The target is an SCP2 domain-containing protein from Actinomycetota.

Target sequence: MNDTRTIQFRVVMAKNDERVDGPDDADTVATIAKADAAMDPTVAFMRGKLKITGPTGPLFDALSSGRAAEVIARLLAG

Starting minibinder sequence: QYSSKEILKEVDKGNSLFVYKIIYRKAEALGKKATKEVKKVFEEKNPKVYAIKSEKKQFKAFKKMIKEVLEIIKKYQ

In silico complex, binder last:
């Protein structure tokens, strides 16, 4: 049951230009700047570049499964 | 479920992501105030810790940061 929480990913390409994946009402929002988005997202998280709001469980699940890397790479590529 | 001593053993094993996960889980269970304090320490210190070039000094700084957040968790328990 703890996997019912949702996550939205955001890659900030420029001021007022974010590429977004996931619901706007997500429980967790993870945000990373374009400049950092090619980095391994686990490393980005540890270095304070992947910012998180809301509960952290959904992010750690996405990092462990490889989904975070897949989504961020897709958003970066456009 | 994990004591401070057990968490520090995971630090010594190099299981950094797991350590972050457990610490955030513990803080979230204690409430939003505990979570904000832990998050603030990580946001302030992670960039400084990972900027250290020496692996030995970086590890020492990382472990010191984890001990600090464990004290925050203890304060709210």
């Amino acid at each position: 049951m703890n996997d019912t929480r949702t996550i939205q990913f955001r890659v900030v390409m420029a001021k007022n230009d974010e590429r977004v994946d996931g619901p706007d009402d997500a429980d967790t929002v993870a945000t990373i700047a374009k400049a950092d988005a090619a980095m391994d997202p686990t490393v980005a998280f540890m270095r304070g570049k992947l910012k998180i709001t809301g509960p952290t469980g959904p992010l750690f699940d996405a990092l462990s499964s490889g989904r975070a890397a897949e989504v961020i790479a897709r958003l970066l590529a456009g | 479920q994990y004591s401070s001593k057990e968490i520090l053993k995971e630090v010594d094993k190099g299981n950094s992501l797991f350590v972050y996960k457990i610490i955030y889980r513990k803080a979230e269970a204690l409430g939003k105030k505990a979570t904000k304090e832990v998050k603030k320490v990580f946001e302030e210190k992670n960039p400084k810790v990972y900027a250290i070039k020496s692996e030995k000094k970086q590890f020492k700084a990382f472990k010191k940061m984890i001990k600090e957040v464990l004290e925050i968790i203890k304060k709210y328990q």

All structures and effects on binding described here are computational predictions, not measurements.

## Trial 1: P47I

P47I, in the binder's third helix, is predicted to diminish binding sharply, and the variant cannot be placed reliably on the target. The proline only grazes target R47, so its contacts do not explain a loss this large. It may matter for the local shape of the helix, or the branched isoleucine may fit poorly. The starting design remains the current lead.

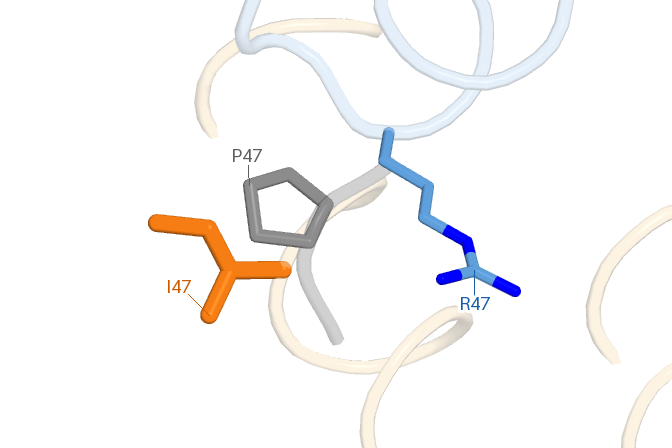
P47I laid onto the starting pose near target R47, with the old side chain gray, the new one orange and target residues blue. Only one of the repeated predictions is pictured each time, with dashes for its possible hydrogen bonds; the text goes by what most predictions agree on, which may be fewer bonds.

## Trial 2: S16T/K21R/Y24F

S16T/K21R/Y24F, all in helix 2, is computed to be roughly neutral and is not kept. T16 rests against target M46 as the serine did, and F24 keeps the tyrosine's packing with target T56 and F60. R21 still lies against F60, and adds a hydrogen bond to its backbone and a salt bridge to target D61. These polar contacts bring no net gain, perhaps because water competes for them. The hydroxyl of binder Y24 looks dispensable, though the changes could be offsetting one another.

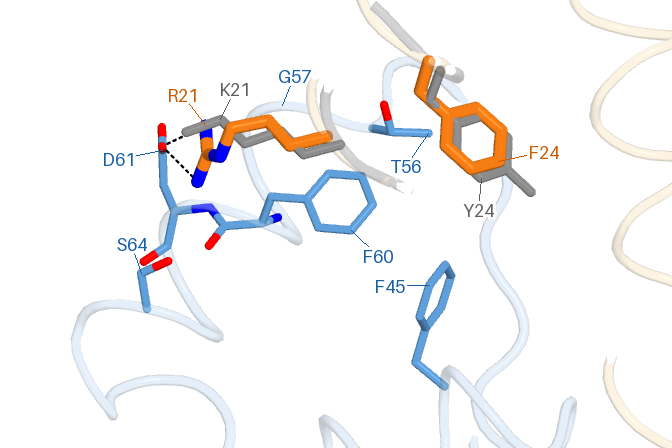
K21R and Y24F with target F45, T56, F60 and D61.

## Trial 3: E28L

E28L, in helix 2, is strongly disfavored by the calculation. The glutamate sits against target T56 and hydrogen bonds to both its backbone and its side chain. Leucine can make neither bond, and no dependable binding mode emerges, which suggests that this polar anchor helps position the helix. E28 stays.

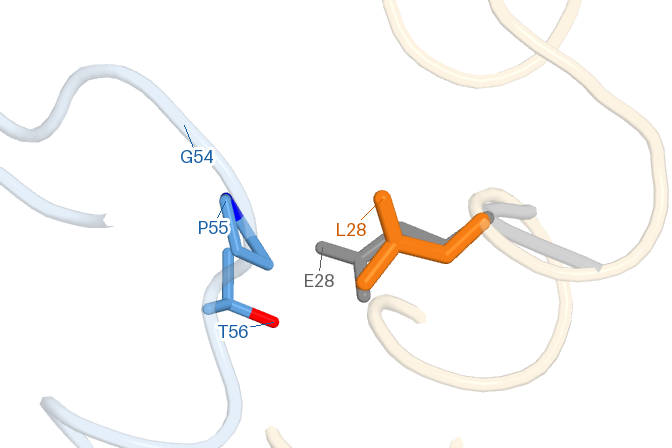
E28L laid onto the starting pose beside target G54, P55 and T56.

## Trial 4: S16D/L17A/P47R

S16D/L17A/P47R is predicted to impair binding severely and is dropped. In the current lead, S16 touches target M46, L17 covers target T42 and F60, and P47 lies near target R47. The variant has no well-defined complex to inspect, but each change is suspect: aspartate puts a charge beside a methionine, alanine removes hydrophobic bulk, and arginine brings like charges together.

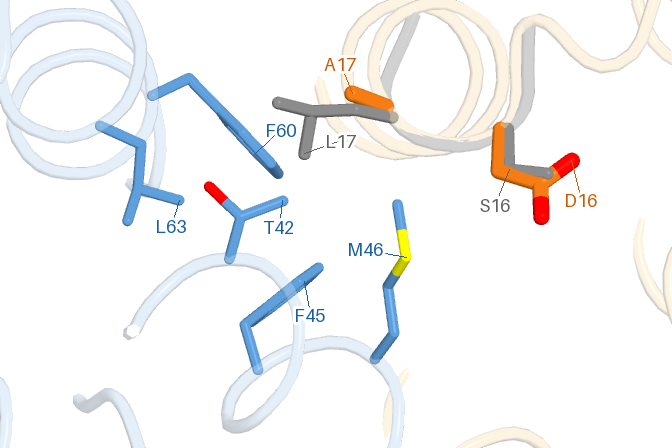
L17A and S16D laid onto the starting pose, with target T42, M46 and F60.

## Trial 5: L17P/N46A/A51K

The L17P/N46A/A51K variant is predicted to bind far more weakly, so the current lead stands. Binder L17 normally meets target T42 and F60, binder N46 leans on target M46, and binder A51 has no consistent partner. With the changes, the binder's placement becomes uncertain. Proline is a plausible culprit, since it would both reduce the packing and disturb helix 2, but its effect is not isolated.

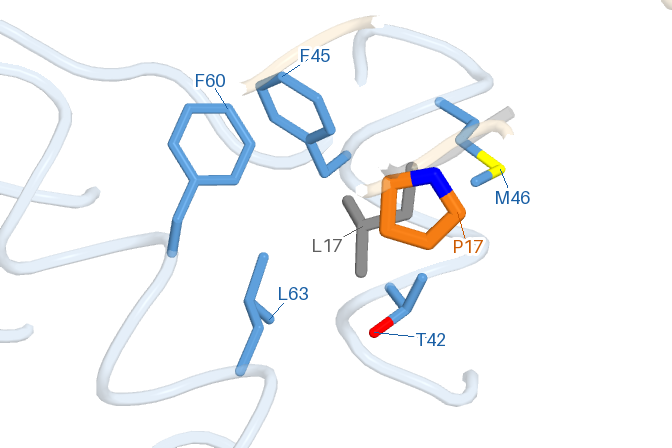
L17P laid onto the starting pose, facing target T42, F45, M46, F60 and L63.

## Trial 6: E28S

E28S is computed to be highly unfavorable and is discarded. Serine can form hydrogen bonds, but it is probably too short to reach target T56 as the glutamate does, and it carries no charge. As with leucine, no convincing complex is found, so polarity alone seems insufficient here.

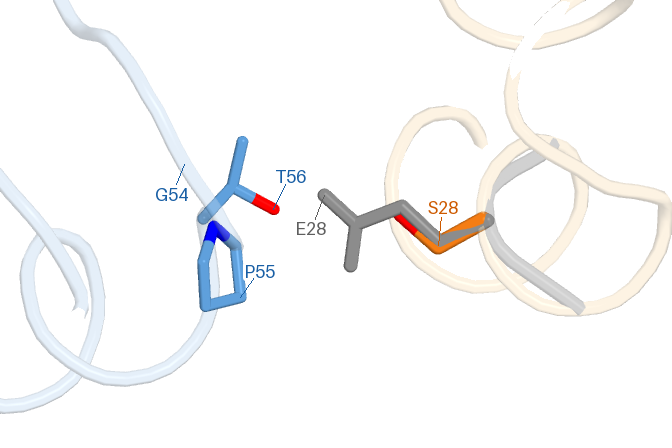
E28S laid onto the starting pose next to target G54, P55 and T56.

## Trial 7: L17F/K21V/K39Q

L17F/K21V/K39Q is predicted to improve binding and becomes the current lead. F17 keeps the leucine's contacts with target T42 and F60 and extends to F45 and L63. V21 lies against target F60 as the lysine did, and Q39, in helix 3, preserves the hydrogen bond to the backbone of target I52. Elsewhere, binder Y20 loses its packing with target F60, and binder N46 eases away from target M46. A larger ring filling a hydrophobic patch is the most visible explanation, although the other changes may share the credit.

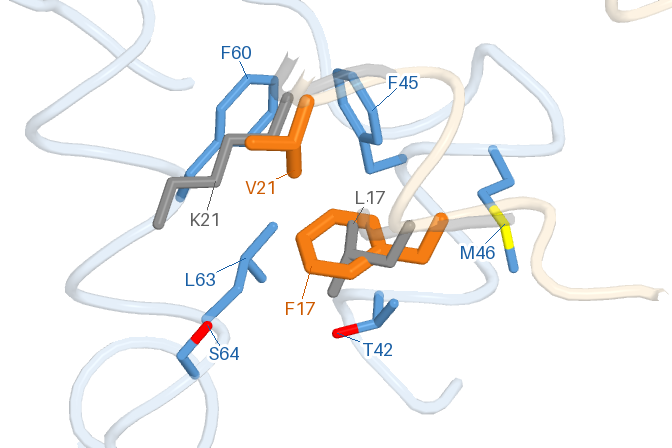
L17F and K21V among target T42, F45, F60 and L63.

## Trial 8: S16G/F17Y/Y24R

S16G/F17Y/Y24R is predicted to diminish binding greatly and is rejected. The binder no longer docks in a trustworthy way, so the reasons are inferred. Tyrosine adds a hydroxyl to the ring lodged among target F45, F60 and L63, where it may lack a partner. Arginine replaces the aromatic face over target T56 and F60 with a flexible, charged chain. Binder S16 only brushes target M46, but glycine could loosen helix 2.

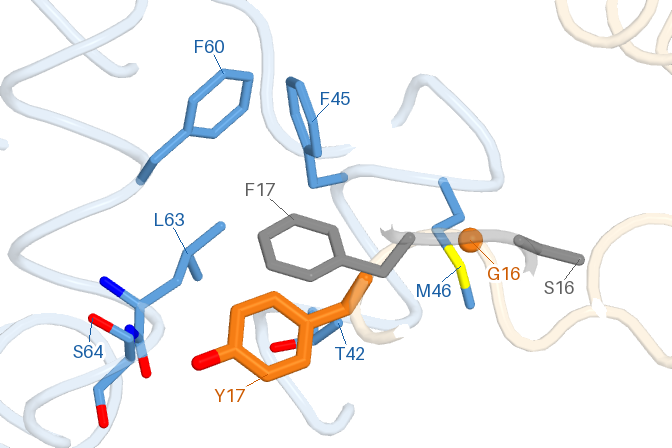
F17Y and S16G with target T42, F45, M46, F60 and L63.

## Trial 9: F17I/Y20A/E28Q

F17I/Y20A/E28Q is heavily disfavored by the calculation and goes no further. It removes the F17 ring from the target's hydrophobic patch, strips away the Y20 ring that covers target F45 and M46, and turns the carboxylate bonded to target T56 into a neutral amide. With so much of helix 2 altered, the lack of a clear bound arrangement cannot be pinned on one change.

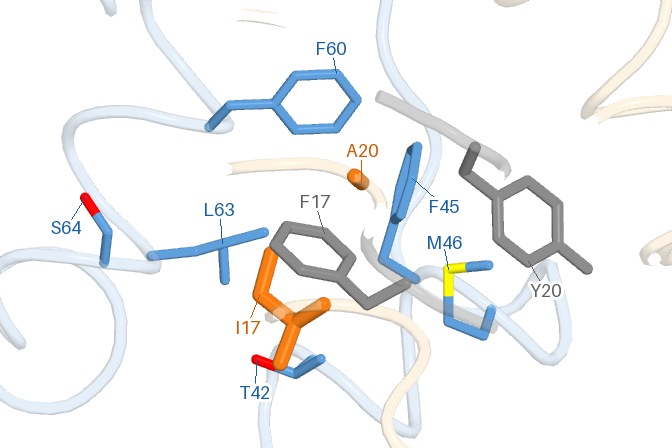
F17I and Y20A with target F45, M46, F60 and L63.

## Trial 10: V41A/P47K/Y50F

V41A/P47K/Y50F, in helix 3, is computed to be unfavorable and is not kept. Binder Y50 lies across target M46 and R47, whereas F50 holds only R47. K47 loses the proline's faint contact, and position 41 has no steady partner before or after. Binder Y20 gains a hydrogen bond to the backbone of target M46, and binder N46 settles against target R47, but these evidently do not compensate. Reduced cover of the methionine may contribute to the loss.

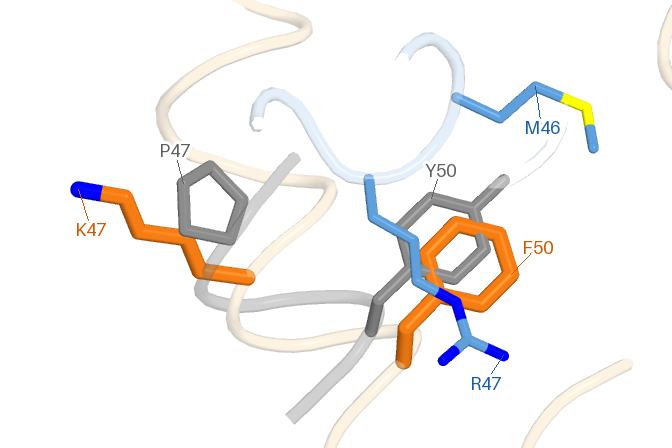
Y50F and P47K beside target M46 and R47.

## Trial 11: Y20L/Y24W/P47K

The Y20L/Y24W/P47K variant is predicted to bind more weakly, leaving the current lead in place. L20 keeps the tyrosine's contact with target M46 but not with F45, and binder F17 loses F45 too. W24 covers target T56 and F60 as the tyrosine did, while K47 makes no lasting contact. Uncovering F45 is a reasonable explanation, though every variant so far that replaces binder P47 has also fared worse.

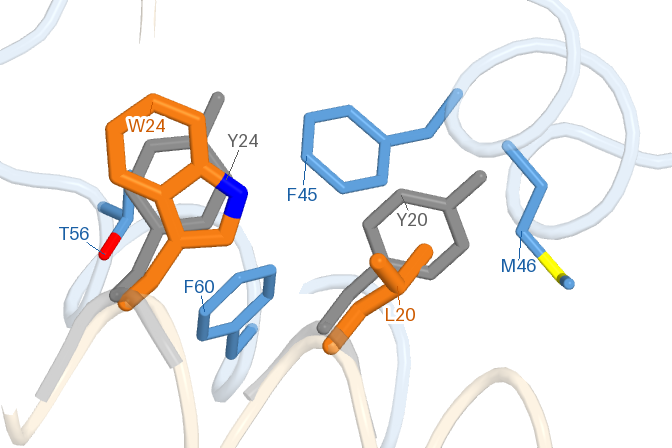
Y24W and Y20L with target F45, M46, T56 and F60.

## Trial 12: N46S

N46S, in helix 3, is predicted to boost binding substantially and is carried into the current lead. The asparagine skims target M46, R47 and G48, and the serine skims only M46. Meanwhile, binder F17 gains packing against that methionine. The direct contacts hardly account for so large an effect. Possibly the smaller side chain relieves crowding and lets the hydrophobic surfaces seat more closely.

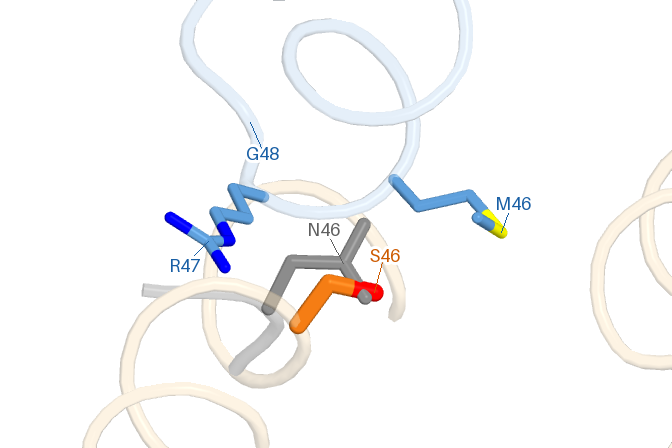
N46S near target M46, R47 and G48.

## Trial 13: F17L/Y24W/E28L

F17L/Y24W/E28L is predicted to impair binding drastically and is dropped. Leucine shrinks the side chain spanning target T42, F45, M46, F60 and L63, tryptophan enlarges the ring over target F45, T56 and F60, and E28L removes the hydrogen bonds to T56. The variant's orientation is unresolved. E28L alone was very damaging in the starting design and may be enough to explain this.

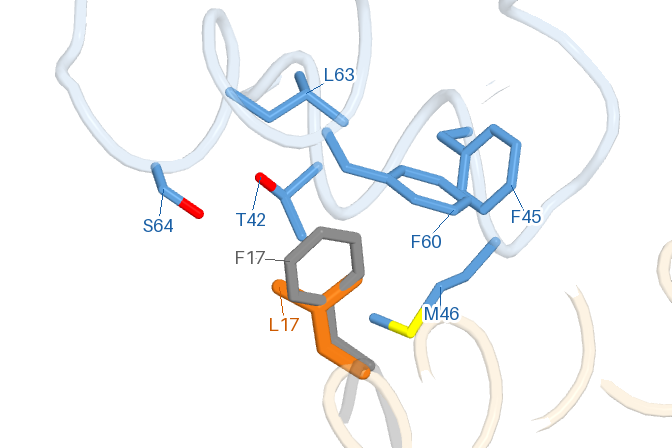
F17L laid onto the current lead's pose, with target T42, F45, M46, F60 and L63.

## Trial 14: Y24L

Y24L is computed to be strongly unfavorable, so the tyrosine stays. Its ring lies against target F45, T56 and F60, and with leucine there is no reliable complex. Since phenylalanine and tryptophan both kept contact with T56 and F60 in trials 2 and 11, the position seems to need a broad aromatic surface as well as hydrophobicity.

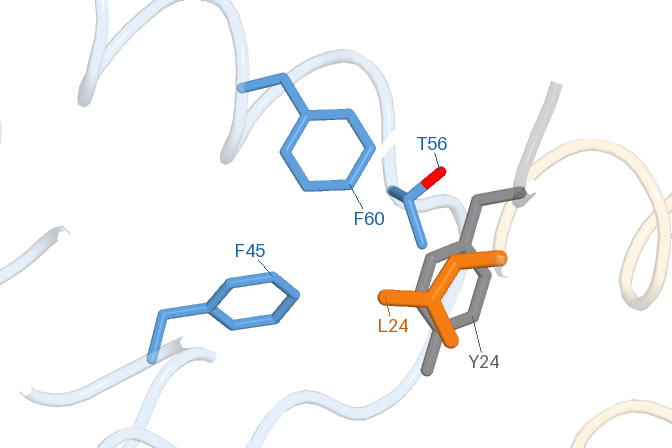
Y24L with target F45, T56 and F60.

## Trial 15: F17L/V21I/Y24M

The F17L/V21I/Y24M variant is predicted to bind much more weakly and is set aside. In the current lead, each of these positions presses on target F60. The replacements are all hydrophobic, yet the binder finds no clear seat. Losing the rings at 17 and 24 is a likely cause, consistent with Y24L, although extra bulk at 21 could contribute.

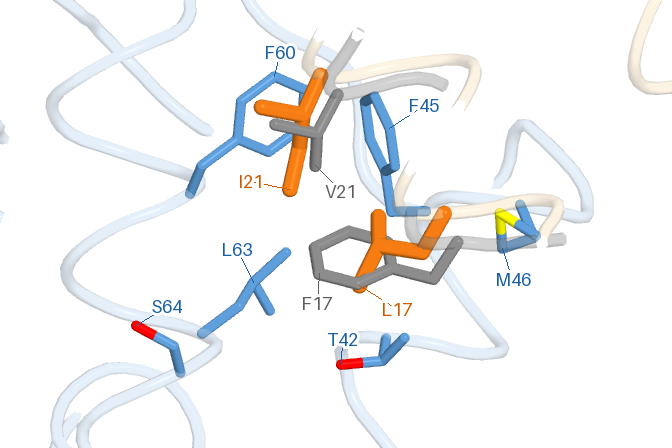
F17L and V21I with target F45, F60, L63 and S64.

## Trial 16: K9N/F18L/Y20F

K9N/F18L/Y20F is favored by the calculation and becomes the current lead. Binder positions 9, in helix 1, and 18, in helix 2, have no steady target contact before or after. F20 covers target F45 and M46 as the tyrosine did, and binder S46 now hydrogen bonds to the backbone of target M46. Removing the tyrosine hydroxyl may give the serine access to that backbone, but indirect effects of the other changes cannot be excluded.

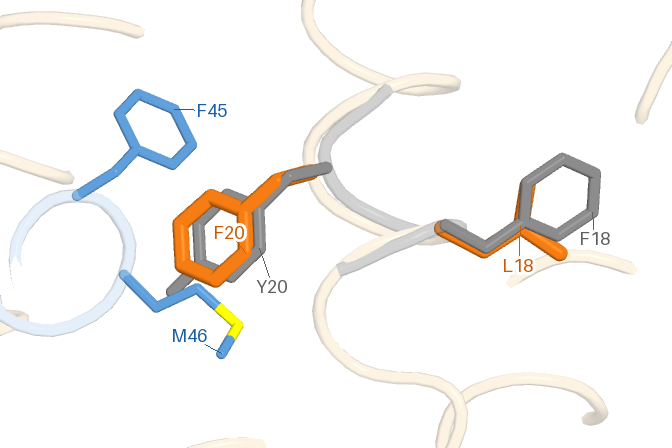
Y20F and F18L with target F45 and M46.

## Trial 17: E43D

E43D, in helix 3, is predicted to leave binding essentially unchanged and is not adopted. The glutamate makes only glancing contact with target K51 and I52, while the aspartate forms a salt bridge with K51. As in trial 2, a new ion pair brings no net benefit, perhaps because it only repays the cost of displacing water.

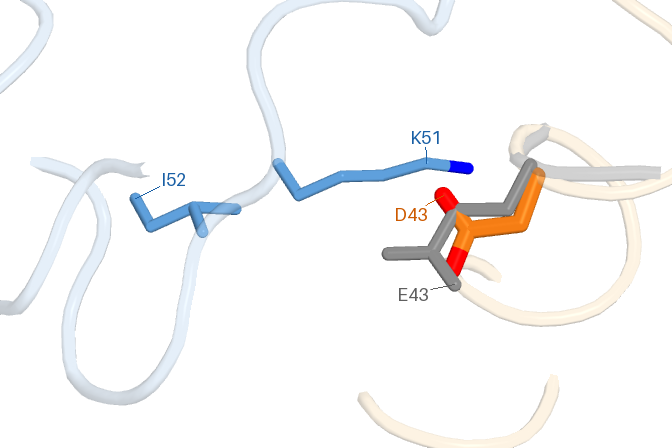
E43D beside target K51 and I52.

## Trial 18: F17I/E28D/E43K

F17I/E28D/E43K is predicted to diminish binding steeply and is rejected. No credible bound structure results, and any of the changes could be responsible. Isoleucine lacks the reach of F17 across the hydrophobic patch, aspartate keeps the charge of E28 but may fall short of target T56, and K43 puts a positive charge near target K51.

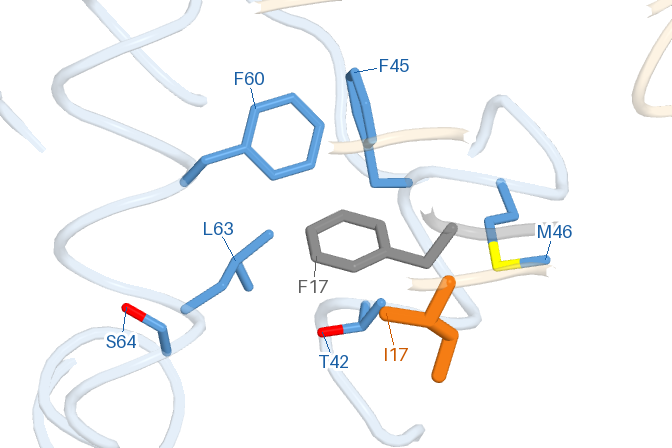
F17I with target T42, F45, M46, F60 and L63.

## The resulting design

The best design is that of trial 16. It carries K9N/L17F/F18L/Y20F/K21V/K39Q/N46S and is predicted to bind far more tightly than the starting design, with a confidently modelled interface.

Final sequence: QYSSKEILNEVDKGNSFLVFVIIYRKAEALGKKATKEVQKVFEEKSPKVYAIKSEKKQFKAFKKMIKEVLEIIKKYQ

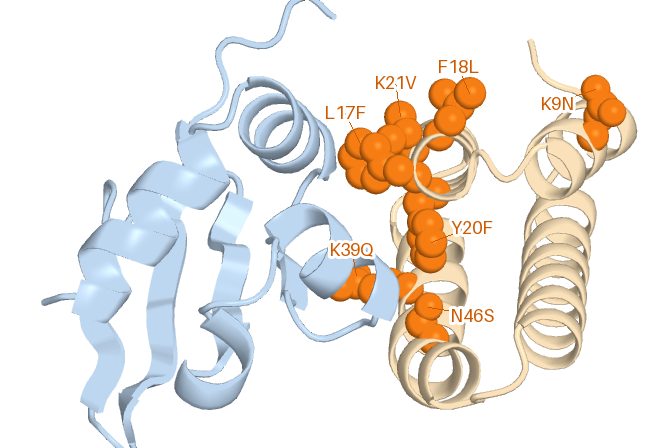
The final complex, with the target pale blue, the binder pale orange and side chains that differ from the start as orange spheres.

## What this target wants

The predictions favor an aromatic face on binder helix 2, laid over the target's hydrophobic patch around F45, M46, F60 and L63. Binder F17 spans that patch, F20 covers target F45 and M46, and Y24 bridges target F45, T56 and F60, with V21 also against F60. The case for a ring is clearest at position 24, while at 17 and 20 it rests on combined changes. Further along the helix, the predictions favor glutamate at 28 to hydrogen bond with target T56, a role that neither leucine nor serine fills.

On helix 3, they favor a small serine at 46, which in the final model bonds to the backbone of target M46. Binder Y50 covers target M46 and R47, and a hydrogen bond donor at 39, glutamine or lysine, reaches the backbone of target I52.

The calculations argue against trading the helix 2 rings for aliphatic or charged side chains, altering E28, or replacing P47 despite its slight contact. Added salt bridges to target D61 or K51 come with no predicted gain.